Scientist: The target is a STAS/SEC14 domain-containing protein from Rhodospirillales, possibly just one domain of it: MIELLPETKGNLIAVKMSGTVTEADMDMYFGRVEEIFLQERIEHLLLDWSELDGWAPGARTVGTWFGMHHRALMGRVAVLADNIWEDETVRITDIFQSATVRRFTPAEREKAMAWIREG

The starting nanobody, numbered sequentially along the chain, is: QVQLVESGGGLVQAGGSLRLSCAASGSISSRNTMGWYRQAPGKQRELVAAIFSSGFTDYADSVKGRFTISRDNAKNTVYLQMNSLKPGDTAVYYCNLFQTVGGEIYDYWGQGTQVTVSS

Co-folded model of the target and the binder:
């Protein structure tokens, strides 16, 4: 499941991915987020993976392609994730090479938000 | 400045193979993303395969298992091995290099190489 978080405001998009994320979830999420990019100058991203179990076939590729479309993003990208997602966090850094990407543990949500607000 | 020169395209029968090469020259950062895009007449250009600086690769679903992207960093050359070619793979294939240098974004494109797959 993917849901847009209430922290989404101004130049920040915040999303939570939970359970097993499907290709259909990613397609719907990409459509909704793209509308926000058309209306706002988005600079920052919060990815909440605290309840993420994984990606179904095709889902990760949709996420990679979406990230490549926005690879010029120059702000801060915070990833809330356990260390089991370390390889996926490296991929986020590779995709958003113009941004500053940082992983936080799920318990560090407030620290992550404070760090984004500093940017 | 970066220049990209594609080669290896041509005419091939369905089921055949081709290997595309893209030689990059100029001021190339060690931190870059290279990829192959393709565009058939009357269609939008689509991302086919990407290789990231960490060595991570990803592919469009339509080519997974048939195409392999690889890179020779010593030659600044990226390759696309295309096996089990289908008429639907007919397109102009473009090499892309994306890099960030000194906080500036640079997005370079080759001239393209034609791949034609006869039925």
């Amino acid at each position: 499941m993917i849901e847009l978080l209430p922290e989404t405001k101004g130049n920040l998009i915040a999303v939570k991915m939970s359970g097993t994320v499907t290709e259909a979830d990613m397609d719907m999420y990409f459509g909704r987020v793209e509308e926000i990019f058309l209306q706002e100058r988005i600079e920052h991203l919060l990815l909440d993976w605290s309840e993420l179990d994984g990606w179904a076939p095709g889902a990760r590729t949709v996420g990679t392609w979406f990230g490549m479309h926005h690879r010029a993003l120059m702000g801060r990208v915070a990833v809330l994730a356990d260390n089991i997602w370390e390889d996926e966090t490296v991929r986020i850094t590779d995709i958003f090479q113009s941004a500053t990407v940082r992983r936080f543990t799920p318990a560090e949500r407030e620290k992550a938000m404070a760090w984004i607000r500093e940017g | 400045q970066v220049q990209l020169v594609e080669s290896g395209g041509g005419l091939v029968q369905a089921g055949g193979s081709l290997r595309l090469s893209c030689a990059a020259s100029g001021s190339i950062s060690s931190r870059n993303t290279m990829g192959w895009y393709r565009q058939a007449p009357g269609k939008q250009r689509e991302l086919v395969a990407a290789i990231f600086s960490s060595g991570f690769t990803d592919y469009a679903d339509s080519v997974k298992g048939r195409f392999t992207i690889s890179r020779d960093n010593a030659k600044n050359t990226v390759y696309l091995q295309m096996n089990s070619l289908k008429p639907g793979d007919t397109a102009v294939y473009y090499c892309n290099l994306f890099q960030t240098v000194g906080g500036e974004i640079y997005d370079y494109w080759g001239q393209g190489t034609q791949v034609t797959v006869s039925s």

Every structure and binding outcome discussed here is computed, not measured.

Is Asn32→Ile/Phe56→Ser/Asp58→Ile in the binder harmful or helpful?

Colleague: Helpful, the predictions say, so this becomes the running best. In CDR2, Asp58 hydrogen-bonds to the target's Thr61 and Thr64, whereas Ile58 lies against its Thr64, Met68 and Arg91, a helical surface that plausibly suits a greasy side chain. Ser56 trades phenylalanine's contact with target Arg91 for a hydrogen bond to target Asp94. Position 32, in CDR1, only grazes target Gln97 either way. Elsewhere, binder Arg31 gains hydrogen bonds to that glutamine, and binder Asp61 gains one to target Thr61. The substitutions come together, so none can yet take the credit.

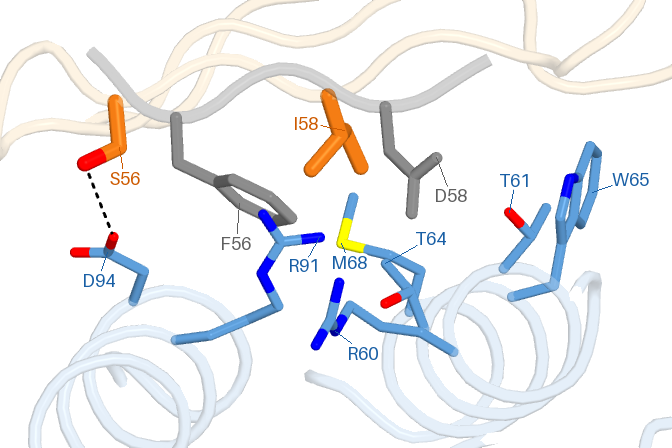
Asp58→Ile and Phe56→Ser near target Thr61, Thr64, Met68, Arg91 and Asp94, with old side chains gray, new ones orange and target residues blue. In every panel, a dashed line is a polar contact in that particular model; a bond that most other predictions lack is treated as absent in the text.

Scientist: Is the Ile105→Trp variant predicted to bind the target less well than the running best?

Colleague: Yes, much weaker binding is predicted. Ile105, in CDR3, rests on the target's Ala72 and Met74, and with tryptophan no reliable complex emerges. The large indole may not fit against that loop.

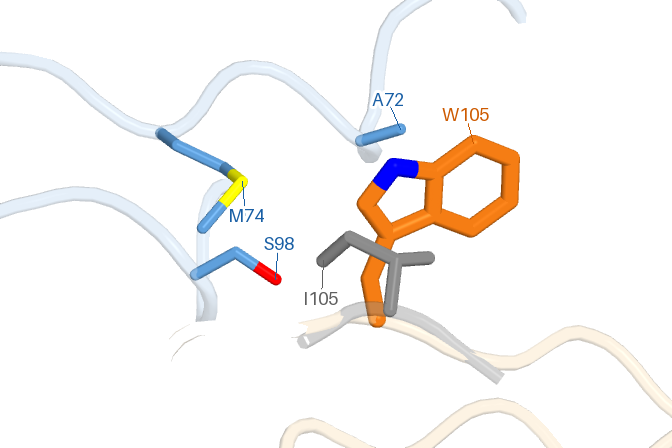
Ile105→Trp laid onto the earlier design's pose, with target Ala72, Met74 and Ser98.

Scientist: Is Ala50→Pro/Ser56→Asn/Phe98→Leu expected to increase the binder's affinity?

Colleague: No; a decrease is expected, and the binder shifts on the target. In CDR3, Phe98 sits against the target's Arg71, Ala72 and Gln97, but Leu98 meets its Met68 and His69 instead. Pro50, in CDR2, makes fuller contact with target Met68 than alanine does, while binder Ile58 loses that methionine. Asn56 keeps the hydrogen bond to target Asp94. Losing the aromatic ring may let the binder slide, though the three effects can't be separated.

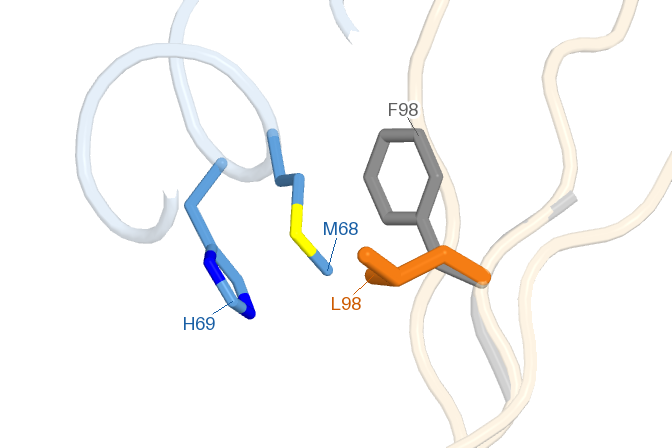
Phe98→Leu with target Met68 and His69, the old binder laid onto the new pose.

Scientist: Could Gln99→Thr weaken the interaction?

Colleague: Yes, it is predicted to weaken it, and the modelled placement becomes uncertain. Binder Gln99 only brushes target Gln97, so the contacts don't explain this. A side chain that branches next to the backbone might alter the shape of CDR3.

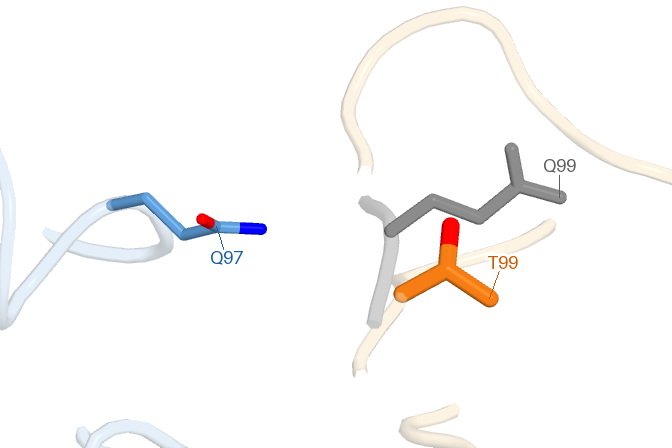
Gln99→Thr beside target Gln97.

Scientist: Does Thr57→Ser help or harm?

Colleague: Neither, apparently: predicted binding is about the same, and Thr57 stays. Both residues make only glancing contact from CDR2 to target Arg91, so the methyl group seems to matter little.

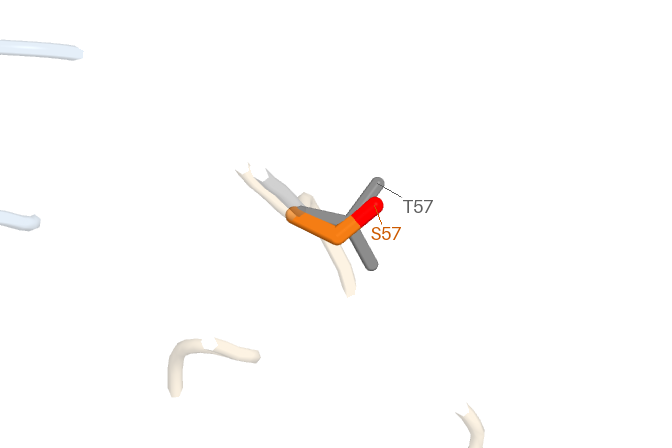
Thr57→Ser, with no target residue close enough to be drawn.

Scientist: Would weaker binding be expected from Ile32→Asn?

Colleague: Yes, far weaker binding is expected, with no dependable binding position. This restores the starting residue alone, so Ile32 matters to the running best despite scarcely reaching target Gln97. Perhaps it supports the CDR1 conformation that presents its neighbors to the target.

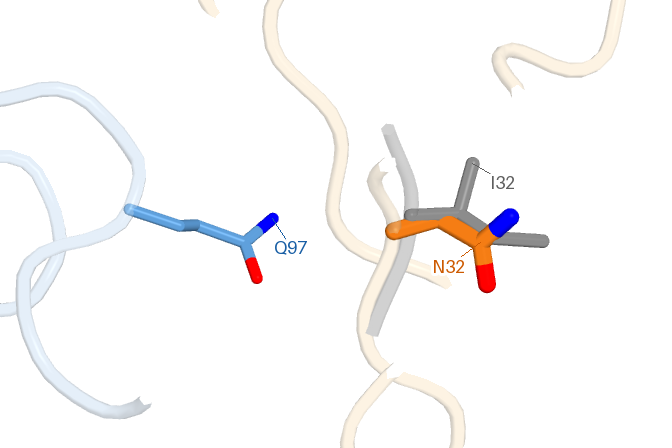
Ile32→Asn beside target Gln97.

Scientist: Is Phe98→Trp expected to raise affinity?

Colleague: No; a large decrease is expected. Phenylalanine's fit against the target's Arg71, Ala72 and Gln97 gives way to an uncertain complex. Being aromatic is apparently not enough, and the extra bulk may crowd this spot.

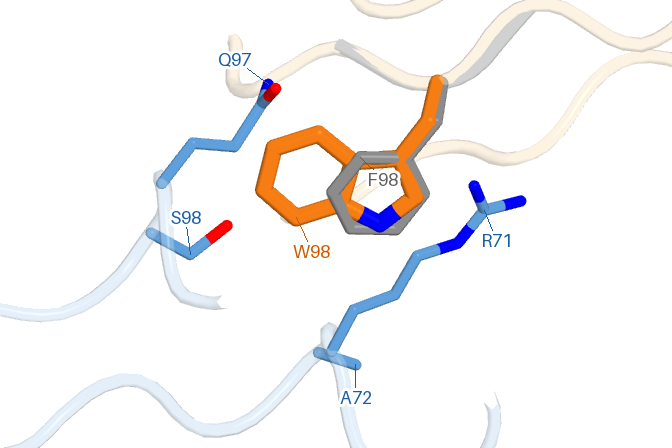
Phe98→Trp laid onto the earlier design's pose, with target Arg71, Ala72, Gln97 and Ser98.

Scientist: Could Gly103→Arg/Glu104→Arg weaken the interaction?

Colleague: Unlikely; it is predicted to strengthen it, and the pair joins the running best. Gly103 skims target Met74 and Glu104 has no persistent contact, while both arginines merely skim that methionine. The contacts don't account for the gain. The target is acidic overall, so a more positive CDR3 might help at long range, but neither substitution is isolated.

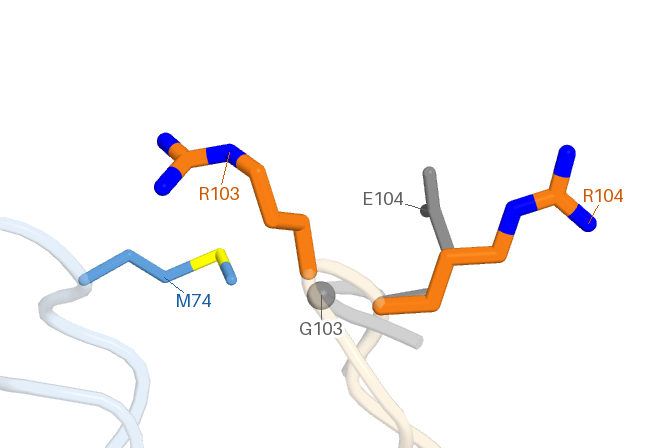
Gly103→Arg and Glu104→Arg near target Met74.

Scientist: Is Phe98→Ala/Arg104→Asn harmful or helpful?

Colleague: Very harmful, apparently, as the prediction no longer settles on a complex. Alanine removes the ring that lies against the target's Arg71 and Gln97, and asparagine removes a charge at the edge near its Met74. The ring is the likelier culprit given its closer contact, but both change at once.

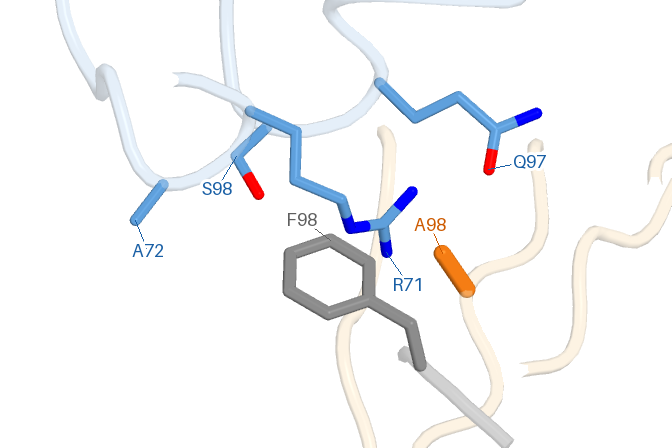
Phe98→Ala with target Arg71, Ala72, Gln97 and Ser98.

Scientist: Would the Ile58→Leu/Asn96→Gln variant be expected to bind less well than the running best?

Colleague: Yes, much poorer binding is predicted, without a trustworthy placement. Ile58 nestles among the target's Thr64, Trp65, Met68 and Arg91, and Asn96, in CDR3, hydrogen-bonds to its Arg71. Both substitutions keep the chemistry but change the geometry, one moving a branch and the other adding a carbon. At least one site seems to need a precise shape.

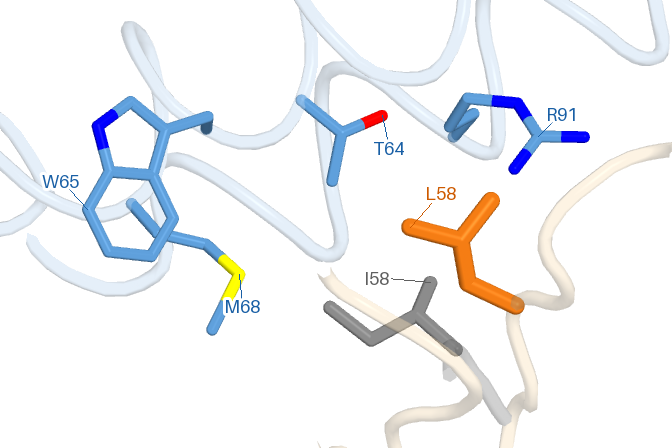
Ile58→Leu with target Thr64, Trp65, Met68 and Arg91.

Scientist: Is Ile32→Ser expected to increase affinity?

Colleague: No; a decrease is expected, though a smaller one than with asparagine. Serine grazes target Gln97 just as isoleucine does, so the contacts offer no explanation. Two polar replacements now fare worse, which suggests a structural role for a hydrophobic side chain here.

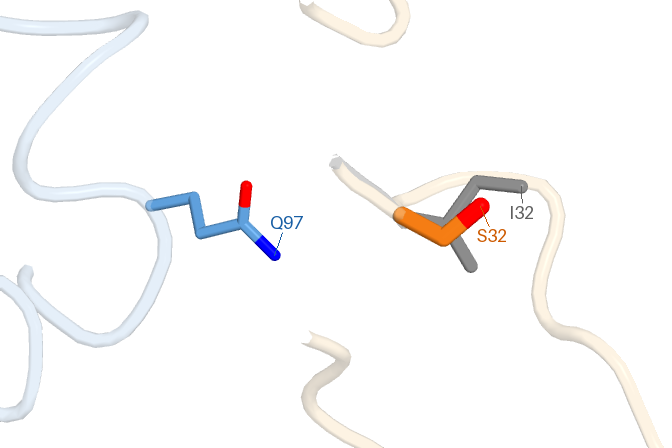
Ile32→Ser beside target Gln97.

Scientist: Could Ile32→Val/Ser54→Ala weaken the interaction?

Colleague: Yes, it likely weakens it greatly, and no convincing complex is predicted. Valine shortens the CDR1 side chain near target Gln97. Alanine removes the CDR2 hydroxyl that hydrogen-bonds to target Asp94, possibly leaving that carboxylate short of a partner. Either could be responsible.

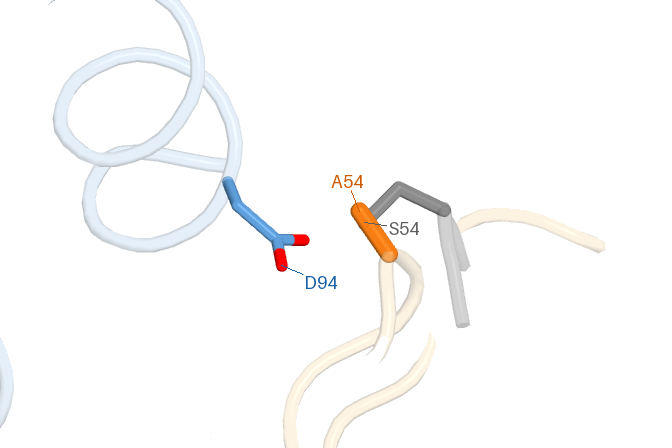
Ser54→Ala beside target Asp94.

Scientist: Does Phe98→Thr harm or help?

Colleague: It harms badly, according to the prediction, and the binder's position is again uncertain. Phe98 lies against the target's Arg71 and Gln97, and its backbone hydrogen-bonds to the latter. Small, polar threonine probably can't cover that surface. With tryptophan also unfavorable, phenylalanine's size and flat shape both seem important.

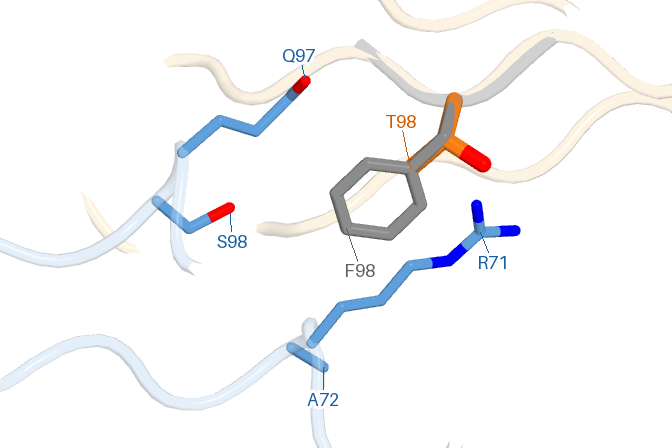
Phe98→Thr laid onto the earlier design's pose, with target Arg71, Ala72, Gln97 and Ser98.

Scientist: Would poorer binding be expected with Ser54→Gly?

Colleague: Yes, weaker binding is predicted. Glycine still hydrogen-bonds to target Asp94, but through its backbone. Binder Ala50 and Phe52 gain contacts with the target's Met68 and Thr64 respectively, while binder Ile58 loses target Arg91 and binder Asp61 loses target Thr61. The serine hydroxyl may hold CDR2 in a better position, which would also fit the alanine-containing variant.

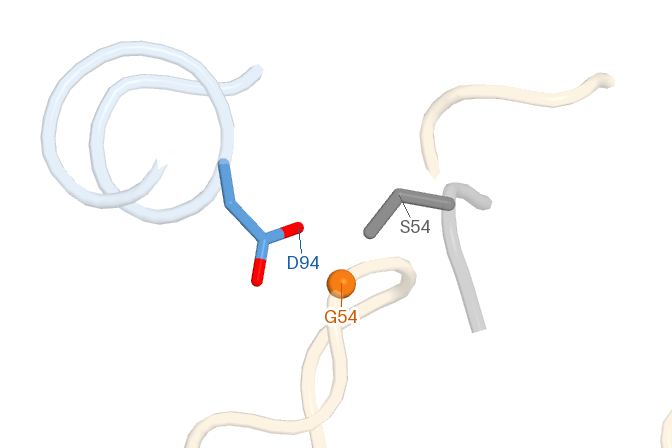
Ser54→Gly beside target Asp94.

Scientist: Is Ser56→Phe/Ile58→Asp expected to increase affinity?

Colleague: No; a decrease is expected on restoring these two starting residues. Phe56 lies on the target's Arg91 and Ile95, whereas Ser56 makes only light contact in this comparison. Asp58 regains hydrogen bonds to the target's Thr61 and Thr64, but gives up isoleucine's contacts with its Trp65, Met68 and Arg91. Binder Asp61 also loses target Thr61 and ends up near the like-charged target Glu23. Hydrophobic contact at 58 may be worth more than those hydrogen bonds, though the evidence supports Ser56 and Ile58 only as a pair.

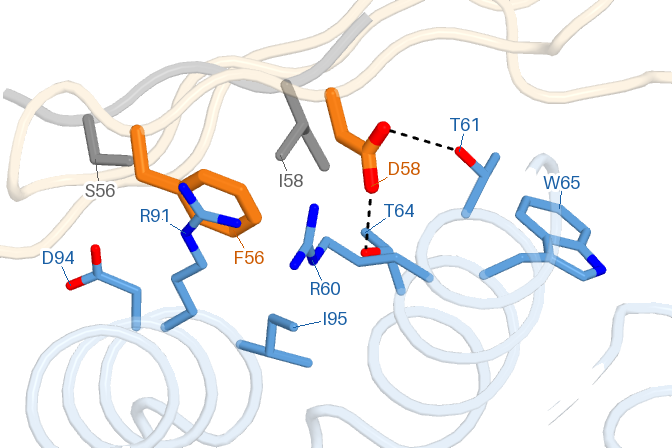
Ile58→Asp and Ser56→Phe with target Thr61, Thr64, Trp65, Arg91, Asp94 and Ile95.

Scientist: Could Arg31→Lys weaken the interaction?

Colleague: Unlikely; it is predicted to strengthen it, and lysine is kept. Both residues bring a positive charge to CDR1, hydrogen-bond to the backbone of target Gln97, and bond to that glutamine through their own backbone. The contacts are unchanged, so the reason for the gain is unclear.

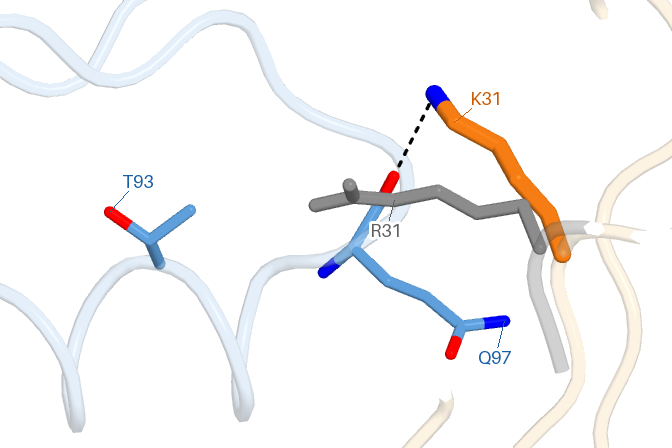
Arg31→Lys with target Thr93 and Gln97.

Scientist: Which design comes out best overall?

Colleague: That last variant, which carries Arg31→Lys/Asn32→Ile/Phe56→Ser/Asp58→Ile/Gly103→Arg/Glu104→Arg. It is predicted to bind far better than the starting nanobody, although its modelled interface is only moderately certain.

Its sequence is: QVQLVESGGGLVQAGGSLRLSCAASGSISSKITMGWYRQAPGKQRELVAAIFSSGSTIYADSVKGRFTISRDNAKNTVYLQMNSLKPGDTAVYYCNLFQTVGRRIYDYWGQGTQVTVSS

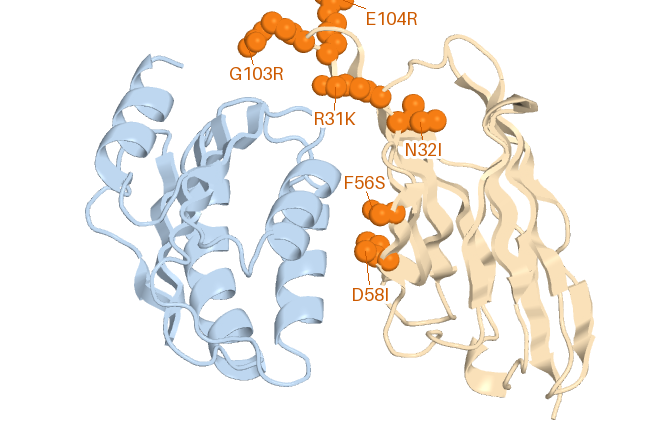
The whole final complex, with the target pale blue, the binder pale orange and side chains that differ from the start as orange spheres.

Scientist: What does this target want from a binder?

Colleague: The predictions favor hydrophobic cover for its helical face. Binder Ile58 and framework Leu47 meet the target's Trp65 and Met68, and binder Phe52 meets its Met68, Asp94 and Ile95. Beside them, small hydroxyl side chains at binder positions 54 and 56 hydrogen-bond to target Asp94, and binder Asp61 bonds to target Thr61.

On the target's loops, they favor a close fit, with binder Phe98 against its Arg71, Ala72 and Gln97, and binder Ile105 against its Ala72 and Met74. Polar partners surround these: binder Asn96 and Asp107 engage target Arg71, while binder Lys31, Thr33 and Thr100 hydrogen-bond to target Gln97. Of these polar partners, only position 31 is varied alone.

At the binder's margins, the predictions favor Ile32, Gln99 and the arginine pair at 103 and 104, although all make little contact. They argue against tryptophan at 98 or 105, small residues at 98, polar residues at 32, losing the hydroxyl at 54, and pairing Phe56 with Asp58. Even the conservative-looking combination of Leu58 and Gln96 is disfavored, so shape appears to matter here as well as chemistry.